Side-chain substitutions in a nanobody designed against a Bacillaceae DUF7147 protein

The binder covers a largely helical surface of a DUF7147 domain-containing protein from Bacillaceae. Phenylalanine, methionine and valine side chains give this surface a hydrophobic patch, bordered by glutamates, glutamines and other polar residues. Nothing here is measured in a laboratory: the structures and the effects of substitutions are all computed.

Target sequence: MNQRVIKLGNGYADFFELMELAVTNQSRLIACFQLETLDDRISLGIVLKPAKHPSTFMPIYLCLEGFKRDSKRVHQFQEFANQEGHTLHTVAVKPLNLFYDDEQYARYLIGLLRSQRVLPPMG

Starting nanobody sequence: EVQLVESGGGLVQPGGSLRLSCVGSGRLDSNFTPGWYRQAPGQEPEFLARIARSGGTNYADSVKGRFTISRDLAKSTVYLQMDYLKPEDTAVYYCNAFDFKEMKYAWGQGTQVTVSS

The predicted pose of the binder on its target:
Amino acid sequence: MNQRVIKLGNGYADFFELMELAVTNQSRLIACFQLETLDDRISLGIVLKPAKHPSTFMPIYLCLEGFKRDSKRVHQFQEFANQEGHTLHTVAVKPLNLFYDDEQYARYLIGLLRSQRVLPPMG
Amino acid sequence: EVQLVESGGGLVQPGGSLRLSCVGSGRLDSNFTPGWYRQAPGQEPEFLARIARSGGTNYADSVKGRFTISRDLAKSTVYLQMDYLKPEDTAVYYCNAFDFKEMKYAWGQGTQVTVSS
Repeated sequence: MNQRVIKLGNGYADFFELMELAVTNQSRLIACFQLETLDDRISLGIVLKPAKHPSTFMPIYLCLEGFKRDSKRVHQFQEFANQEGHTLHTVAVKPLNLFYDDEQYARYLIGLLRSQRVLPPMG
Repeated sequence: EVQLVESGGGLVQPGGSLRLSCVGSGRLDSNFTPGWYRQAPGQEPEFLARIARSGGTNYADSVKGRFTISRDLAKSTVYLQMDYLKPEDTAVYYCNAFDFKEMKYAWGQGTQVTVSS
């Protein structure tokens, strides 16, 4: 199964888009997660099953490093995951700025999320 | 906080139809994405249908083609039209709506639907 990180940005409008994607596509929603750096930079993300047509990849939508641990948006996301019946996966991560480019970060993230059982194993 | 109240449940024979209604205490406009769930005894809740903010609809595979979600903004009401009902559709049916101002769901109390001969 091809898994692909889709970065939405790190502002309020991007959080709104993440939530709209999760709610609108809830039948495909398989995981909710947050990423935490040591210096309190929080990313929020969702994993969806592939759309039936035309796509065959598993999208991982991500609002990257735009939040703080105790922020309203992080709390809202945690509550949403609970209401959906998903355990929110909290994963410690290296910050984006330690990676050469977005592709290197995406490969790191996918491997980490598989090891933490946020993503299903390779098919 | 929006309040939601379901109605229209009851007893219906297999193959029959039933229309559920969900009335909101306020206008269910584009700040909300209303949807329907059901729960049979001893089962996990099951998503059925949702209206996106764009007005597009999303259905669970189990009901696609038999159930239709719609809304009437003027009446603050969301509907679930259920056709070709089967005994396995027996459950308590809940409406909800995701409130994008509060970033959380509001839930109704549920209405019983029983499909039996």

Numbering is sequential along each chain and follows no antibody scheme. All substitutions are in the binder, and each trial is compared with the parent sequence, the best design up to that point. In the starting model, the binder's CDR3 lies over the hydrophobic patch, while CDR2 and the framework meet the target from F16 to S27 and at K52.

Trial 1 combines R50K and Y105L, and predicted affinity is greatly reduced. In the parent, CDR2 residue R50 lies against target V23 and hydrogen-bonds to Q26. In CDR3, Y105 rests on target F80, Q83 and E84, hydrogen-bonding to E84 and the Q83 backbone. Lysine keeps the charge but has less reach, and leucine lacks both ring and hydroxyl. The variant has no reliable modelled pose, and either change could be responsible.

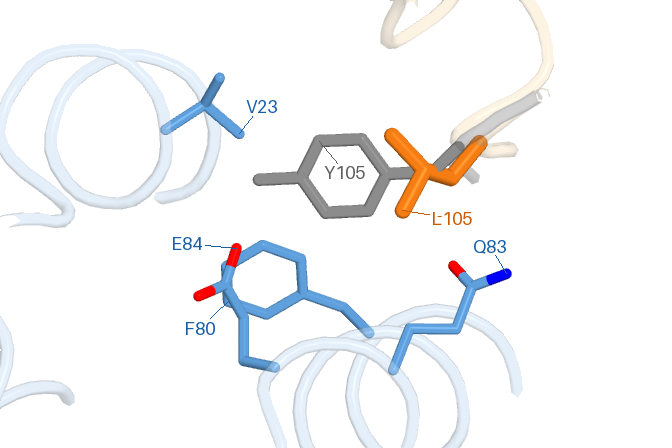
Y105L laid onto the parent pose near target F80, Q83 and E84, with the old side chain in gray, the new one in orange and target residues in blue. Here and below, any dashes link polar atoms that lie close in one sampled model; the description keeps to bonds found in a majority of the models.

Trial 2 introduces F98Y and F100W in CDR3, with a strongly detrimental predicted effect on affinity. The parent's F98 contacts target M19, V23 and F80, and its F100 contacts F16, M19 and E20. Both replacements remain aromatic but add bulk and a polar group over the hydrophobic patch. The binder is no longer placed with confidence, and the two effects cannot be separated.

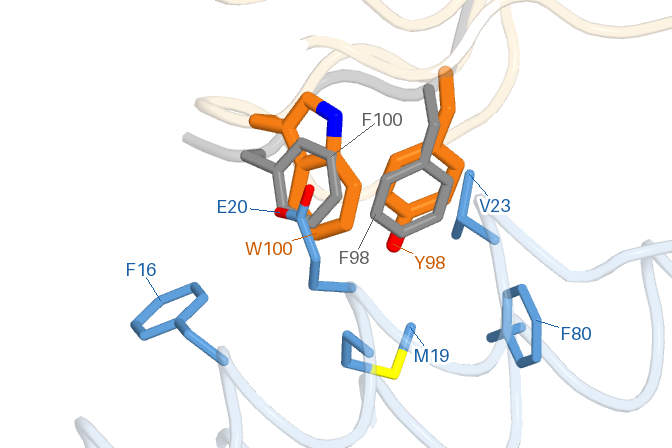
F100W and F98Y with target F16, M19, E20, V23 and F80.

In trial 3, S54D with F98Y may render the binder far less potent at binding the target. S54, in CDR2, has no consistent target contact, so the substitution adds a negative charge without replacing an interaction. Y98 again brings a hydroxyl to the position that covers target M19, V23 and F80. The pose is uncertain, and contacts do not identify the cause.

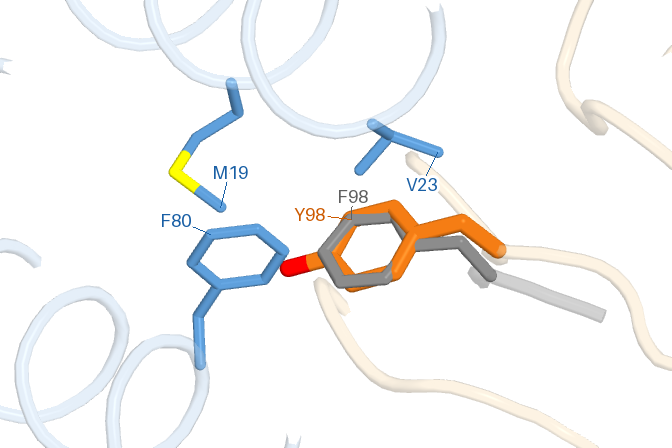
F98Y with target M19, V23 and F80.

Trial 4 tests E102H and M103F in CDR3, and predicted binding worsens sharply. E102 hydrogen-bonds to target Q76 through its backbone, which histidine could in principle also do. M103 fits against target F15, F16, M19 and Q76, where a rigid ring may be harder to accommodate than flexible methionine. With no dependable pose and two changes, this remains an inference.

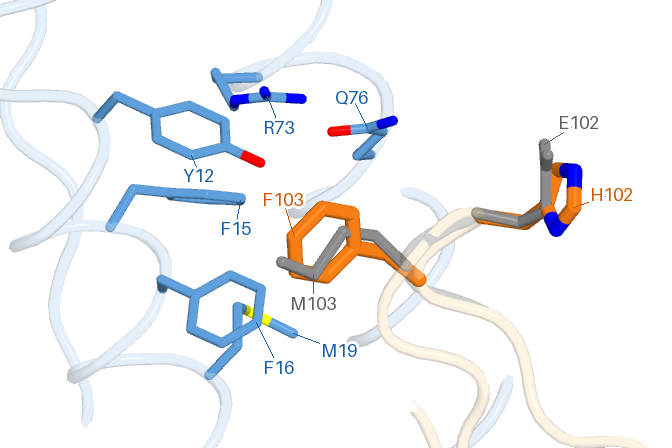
M103F and E102H with target F15, F16, M19 and Q76.

After N58L and Y105I in trial 5, computed affinity is much lower. Leucine cannot form the side-chain hydrogen bond that CDR2 residue N58 makes to the backbone of target T24. Isoleucine removes the flat ring lying on target F80, Q83 and E84. Both losses could matter, and the model finds no convincing arrangement of the complex.

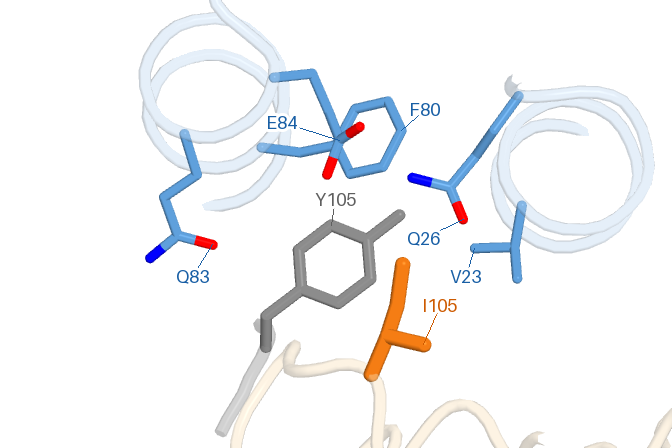
Y105I with target F80, Q83 and E84.

In trial 6, the expected effect of R50Y and Y105D on affinity is severely detrimental. Tyrosine replaces the long, flexible arginine that reaches target V23 and Q26. Aspartate gives up the ring on target F80 and may be repelled by E84. The pose is again unresolved, so neither explanation can be checked.

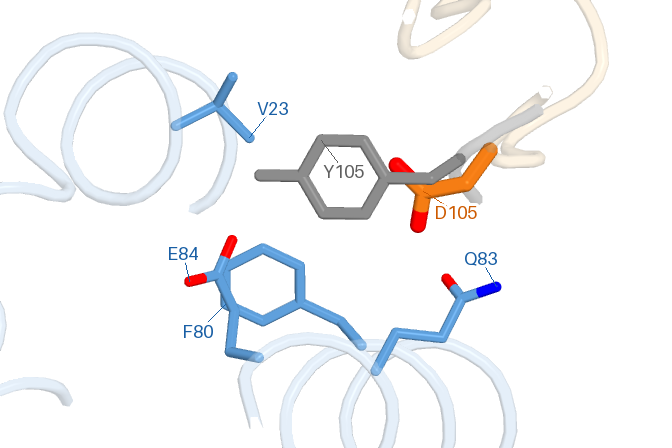
Y105D laid onto the parent pose near target F80, Q83 and E84.

Trial 7 makes R53K alone, which is predicted to render the binder less potent. In CDR2, R53 forms a salt bridge with target E20 and lies against both E20 and F16. Lysine retains the E20 interactions but loses F16, suggesting that arginine's broad, flat end contributes beyond its charge. Elsewhere, binder N58 shifts its hydrogen bond from the target T24 backbone to S27, and binder D61 loses its salt bridge with target K52.

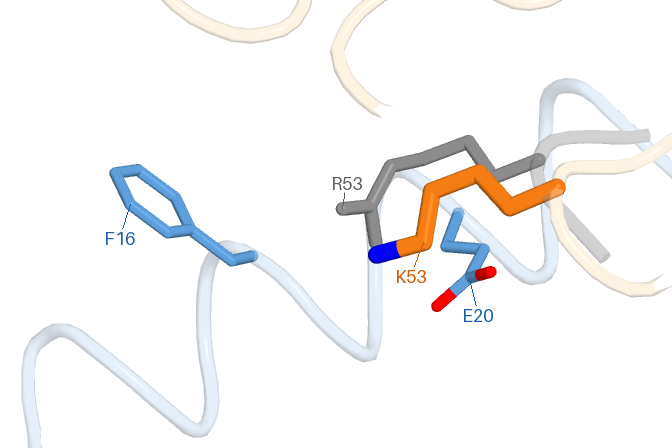
R53K with target F16 and E20.

Trial 8 tests F100I alone, and modelled binding deteriorates greatly. The parent's ring spans target F16, M19 and E20, whereas the isoleucine variant cannot be positioned reliably. Hydrophobicity alone thus appears insufficient at position 100, where the size and flat shape of phenylalanine probably matter.

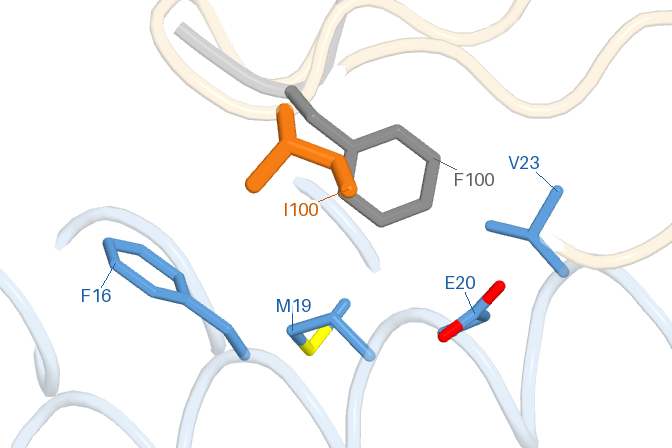
F100I with target F16, M19, E20 and V23.

Following F98E and E102W in trial 9, predicted affinity falls steeply. Glutamate puts a charge where F98 covers the nonpolar target residues M19, V23 and F80, which is likely to be costly. Tryptophan adds bulk at a position whose contact with target Q76 is through the backbone. No credible pose emerges to distinguish the two effects.

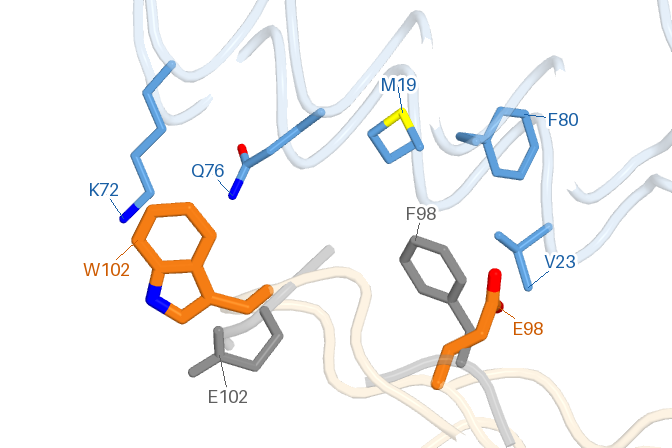
E102W and F98E laid onto the parent pose near target M19, V23, Q76 and F80.

Trial 10 introduces T33A in CDR1, with a beneficial predicted effect on affinity. Threonine and alanine both only graze target V23. Binder N58 gains a hydrogen bond to target S27, while binder D61 loses its salt bridge with K52. The smaller residue may let neighboring side chains settle, but the direct contacts do not explain the gain. T33A is carried into the parent sequence.

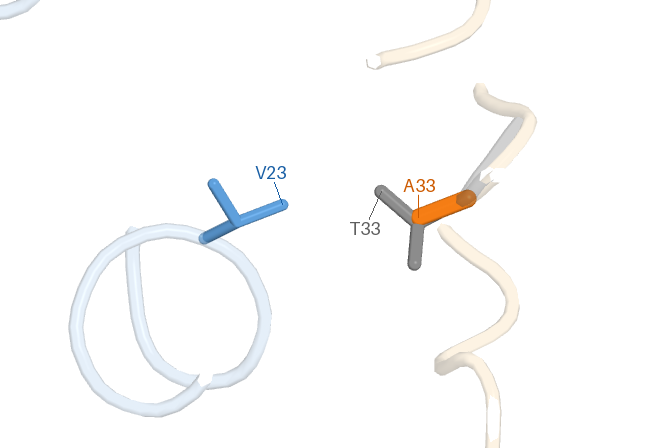
T33A with target V23.

In trial 11, F100M with E102T may leave the binder much less potent. In the current parent, F100 covers target F16, M19, E20 and V23, and E102 keeps its backbone bond to Q76. The variant has no well-defined pose. Losing the ring is a plausible cause given F100I, although the β-branched threonine could also disturb the loop.

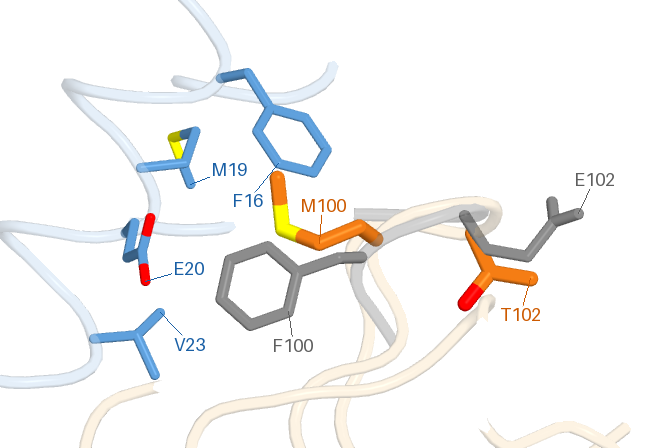
F100M and E102T with target F16, M19, E20 and V23.

Trial 12 pairs N58D with F98Y, and predicted binding improves. N58 hydrogen-bonds to target S27 and the T24 backbone. D58 instead sits against N25 and S27, keeps a bond to S27 and bonds to the backbone of Q26 and S27, an arrangement suited to a carboxylate accepting from backbone NH groups. Y98 retains target V23 but loses M19 and F80. Binder Y37 gains a hydrogen bond to target E84, and R50 gains one to the V23 backbone. The contacts point to D58, although neither change is isolated, and they show that tyrosine at 98 can be accommodated in this background. Both substitutions enter the parent sequence.

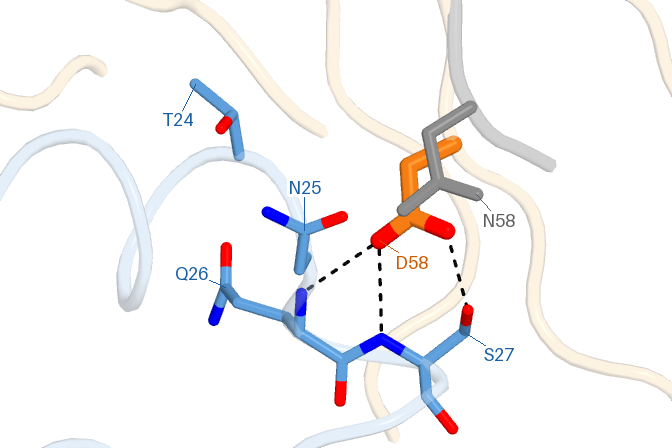
N58D with target T24, N25, Q26 and S27.

With S54D and the reversion D58N in trial 13, modelled affinity is greatly reduced. Position 54 has no persistent target contact as either residue. N58 still hydrogen-bonds to target S27 and its backbone, but loses the Q26 backbone bond and the close fit against N25 and S27. This is consistent with a preference for aspartate at 58, though S54D, also present in trial 3, may contribute.

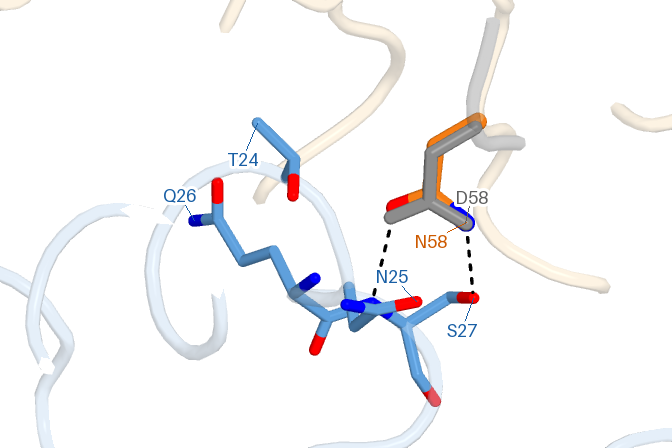
D58N with target T24, N25, Q26 and S27.

Trial 14 makes Y98F and Y105F, and the computed effect on affinity is beneficial. F98 regains target M19 alongside V23. F105 remains on target F80 and Q83 but gives up tyrosine's contact with E84 and its hydrogen bonds to Q26 and E84. Binder R50 also loses its bond to the V23 backbone, and F100 loses M19. The net gain suggests that these sites depend more on ring packing than on hydroxyls, although the contributions are not separated. Both phenylalanines are carried forward.

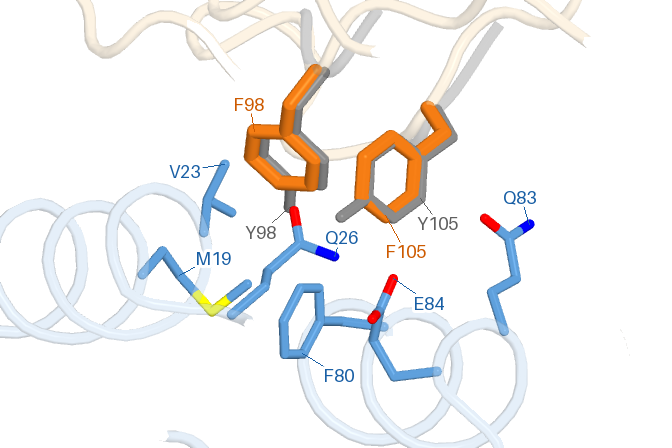
Y105F and Y98F with target M19, V23, Q26, F80, Q83 and E84.

In trial 15, A33I and F105S are expected to make the binder far less potent. I33 makes fuller contact with target V23 than alanine does, and binder F100 recovers M19. S105, however, leaves target F80 and only brushes Q83 and E84. Loss of the ring probably outweighs the added packing, though bulk at 33 may carry its own cost.

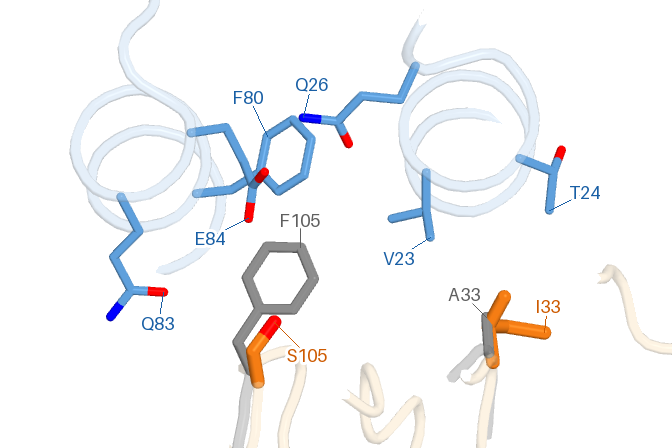
F105S and A33I with target V23, F80, Q83 and E84.

Trial 16 tests F98D alone, and predicted binding is much worse. The ring on target M19 and V23 becomes a short, charged side chain, and no trustworthy pose remains. As with the glutamate in trial 9, the likely costs are lost hydrophobic contact and a carboxylate facing a nonpolar surface.

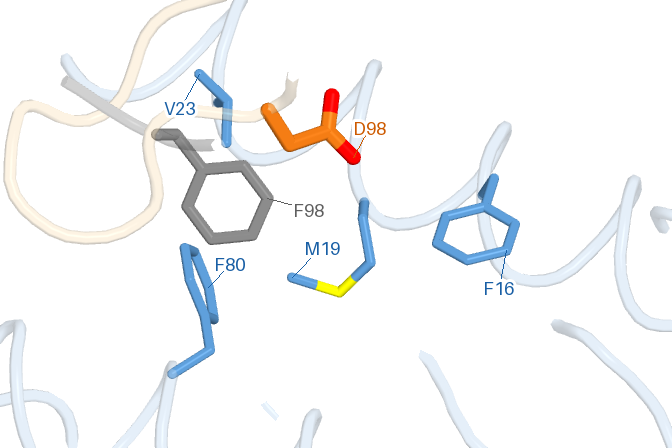
F98D with target F16, M19, V23 and F80.

After R50H in trial 17, expected affinity drops sharply. Arginine lies against target V23 and hydrogen-bonds to Q26. The shorter histidine instead rests on T24 and bonds to the backbone of V23 and T24. Binder D58 also loses its contact with target N25 and its bond to the Q26 backbone. Arginine may therefore both reach Q26 and help position D58, which would fit the results with lysine and tyrosine.

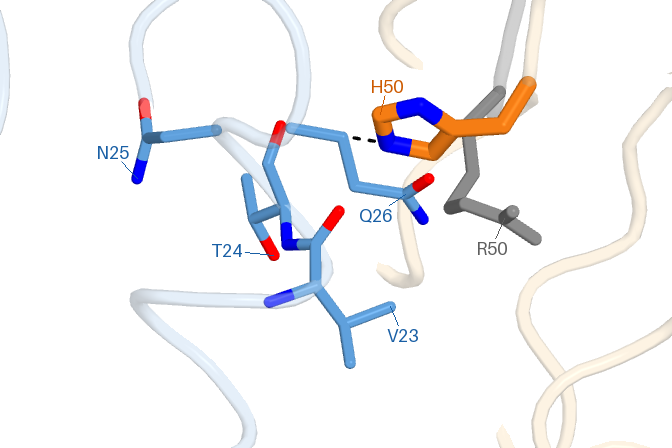
R50H with target V23, T24, N25 and Q26.

Trial 18 combines A33M and F98P, with a heavily detrimental predicted effect on affinity. Methionine puts a long side chain where alanine just reaches target V23. Proline removes the ring from target M19 and V23 and constrains the CDR3 backbone. The pose is indeterminate, and either change could account for the result.

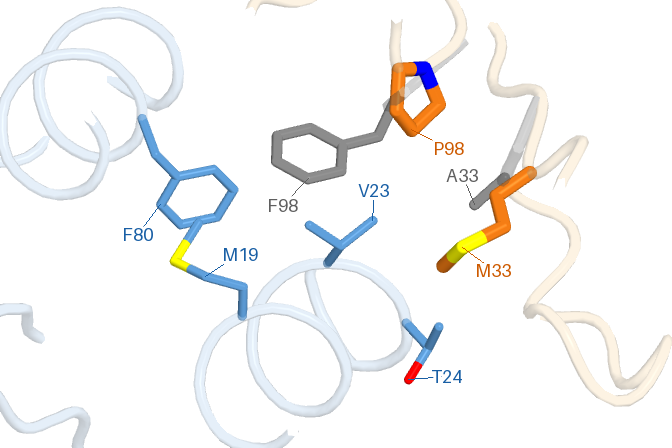
F98P and A33M laid onto the parent pose near target M19, V23, T24 and F80.

In trial 19, F98W is predicted to leave the binder about equally potent. W98 keeps target M19 and V23 and extends to F80. Binder Y37 gains packing against target E84 and R50 bonds to the V23 backbone, but F100 loses V23 and F105 loses Q83. The larger ring appears to gain contact at its neighbors' expense, and the parent sequence is retained.

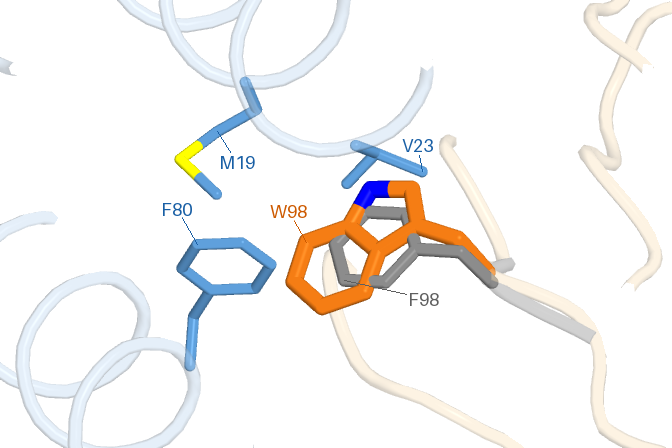
F98W with target M19, V23 and F80.

The best design is that of trial 14, which differs from the start by T33A, N58D and Y105F. Its modelled interface is confident, and its predicted binding is far better than that of the starting nanobody.

Final nanobody sequence: EVQLVESGGGLVQPGGSLRLSCVGSGRLDSNFAPGWYRQAPGQEPEFLARIARSGGTDYADSVKGRFTISRDLAKSTVYLQMDYLKPEDTAVYYCNAFDFKEMKFAWGQGTQVTVSS

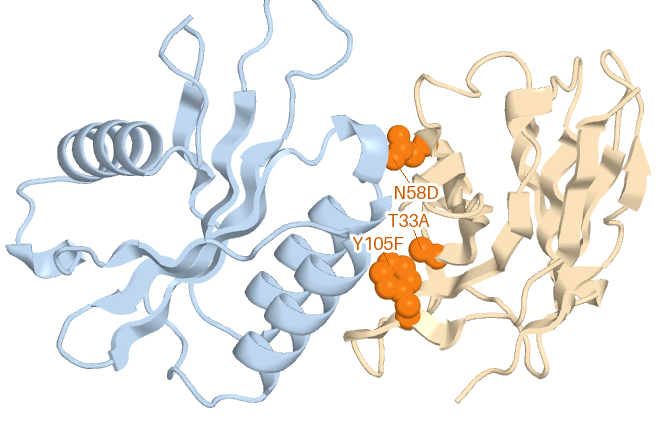
The whole final complex, with the target in pale blue, the binder in pale orange and side chains that differ from the start as orange spheres.

On the hydrophobic patch, the predictions favor aromatic CDR3 residues: phenylalanine or tryptophan at 98 on target M19 and V23, phenylalanine at 100 on F16, E20 and V23, and phenylalanine at 105 on F80 and Q83. Tyrosine at 98 gives mixed results that depend on the accompanying substitutions. Binder M103 covers target F15, F16, M19 and Q76, and E102 supplies a backbone bond to Q76, although neither is varied alone.

Along the polar border, the predictions favor arginine at 50 for target V23 and Q26, arginine at 53 for E20 and F16, aspartate at 58 for the N25 to S27 segment, and a small alanine at 33. Binder Y37, F47 and A52 support this border but are untested. The clearest changes to avoid are an acidic residue at 98, loss of the ring at 100, and replacement of either arginine with a shorter side chain. Nonaromatic residues at 105, bulky residues at 33 and aspartate at 54 also accompany large predicted losses, but only in combination with other substitutions.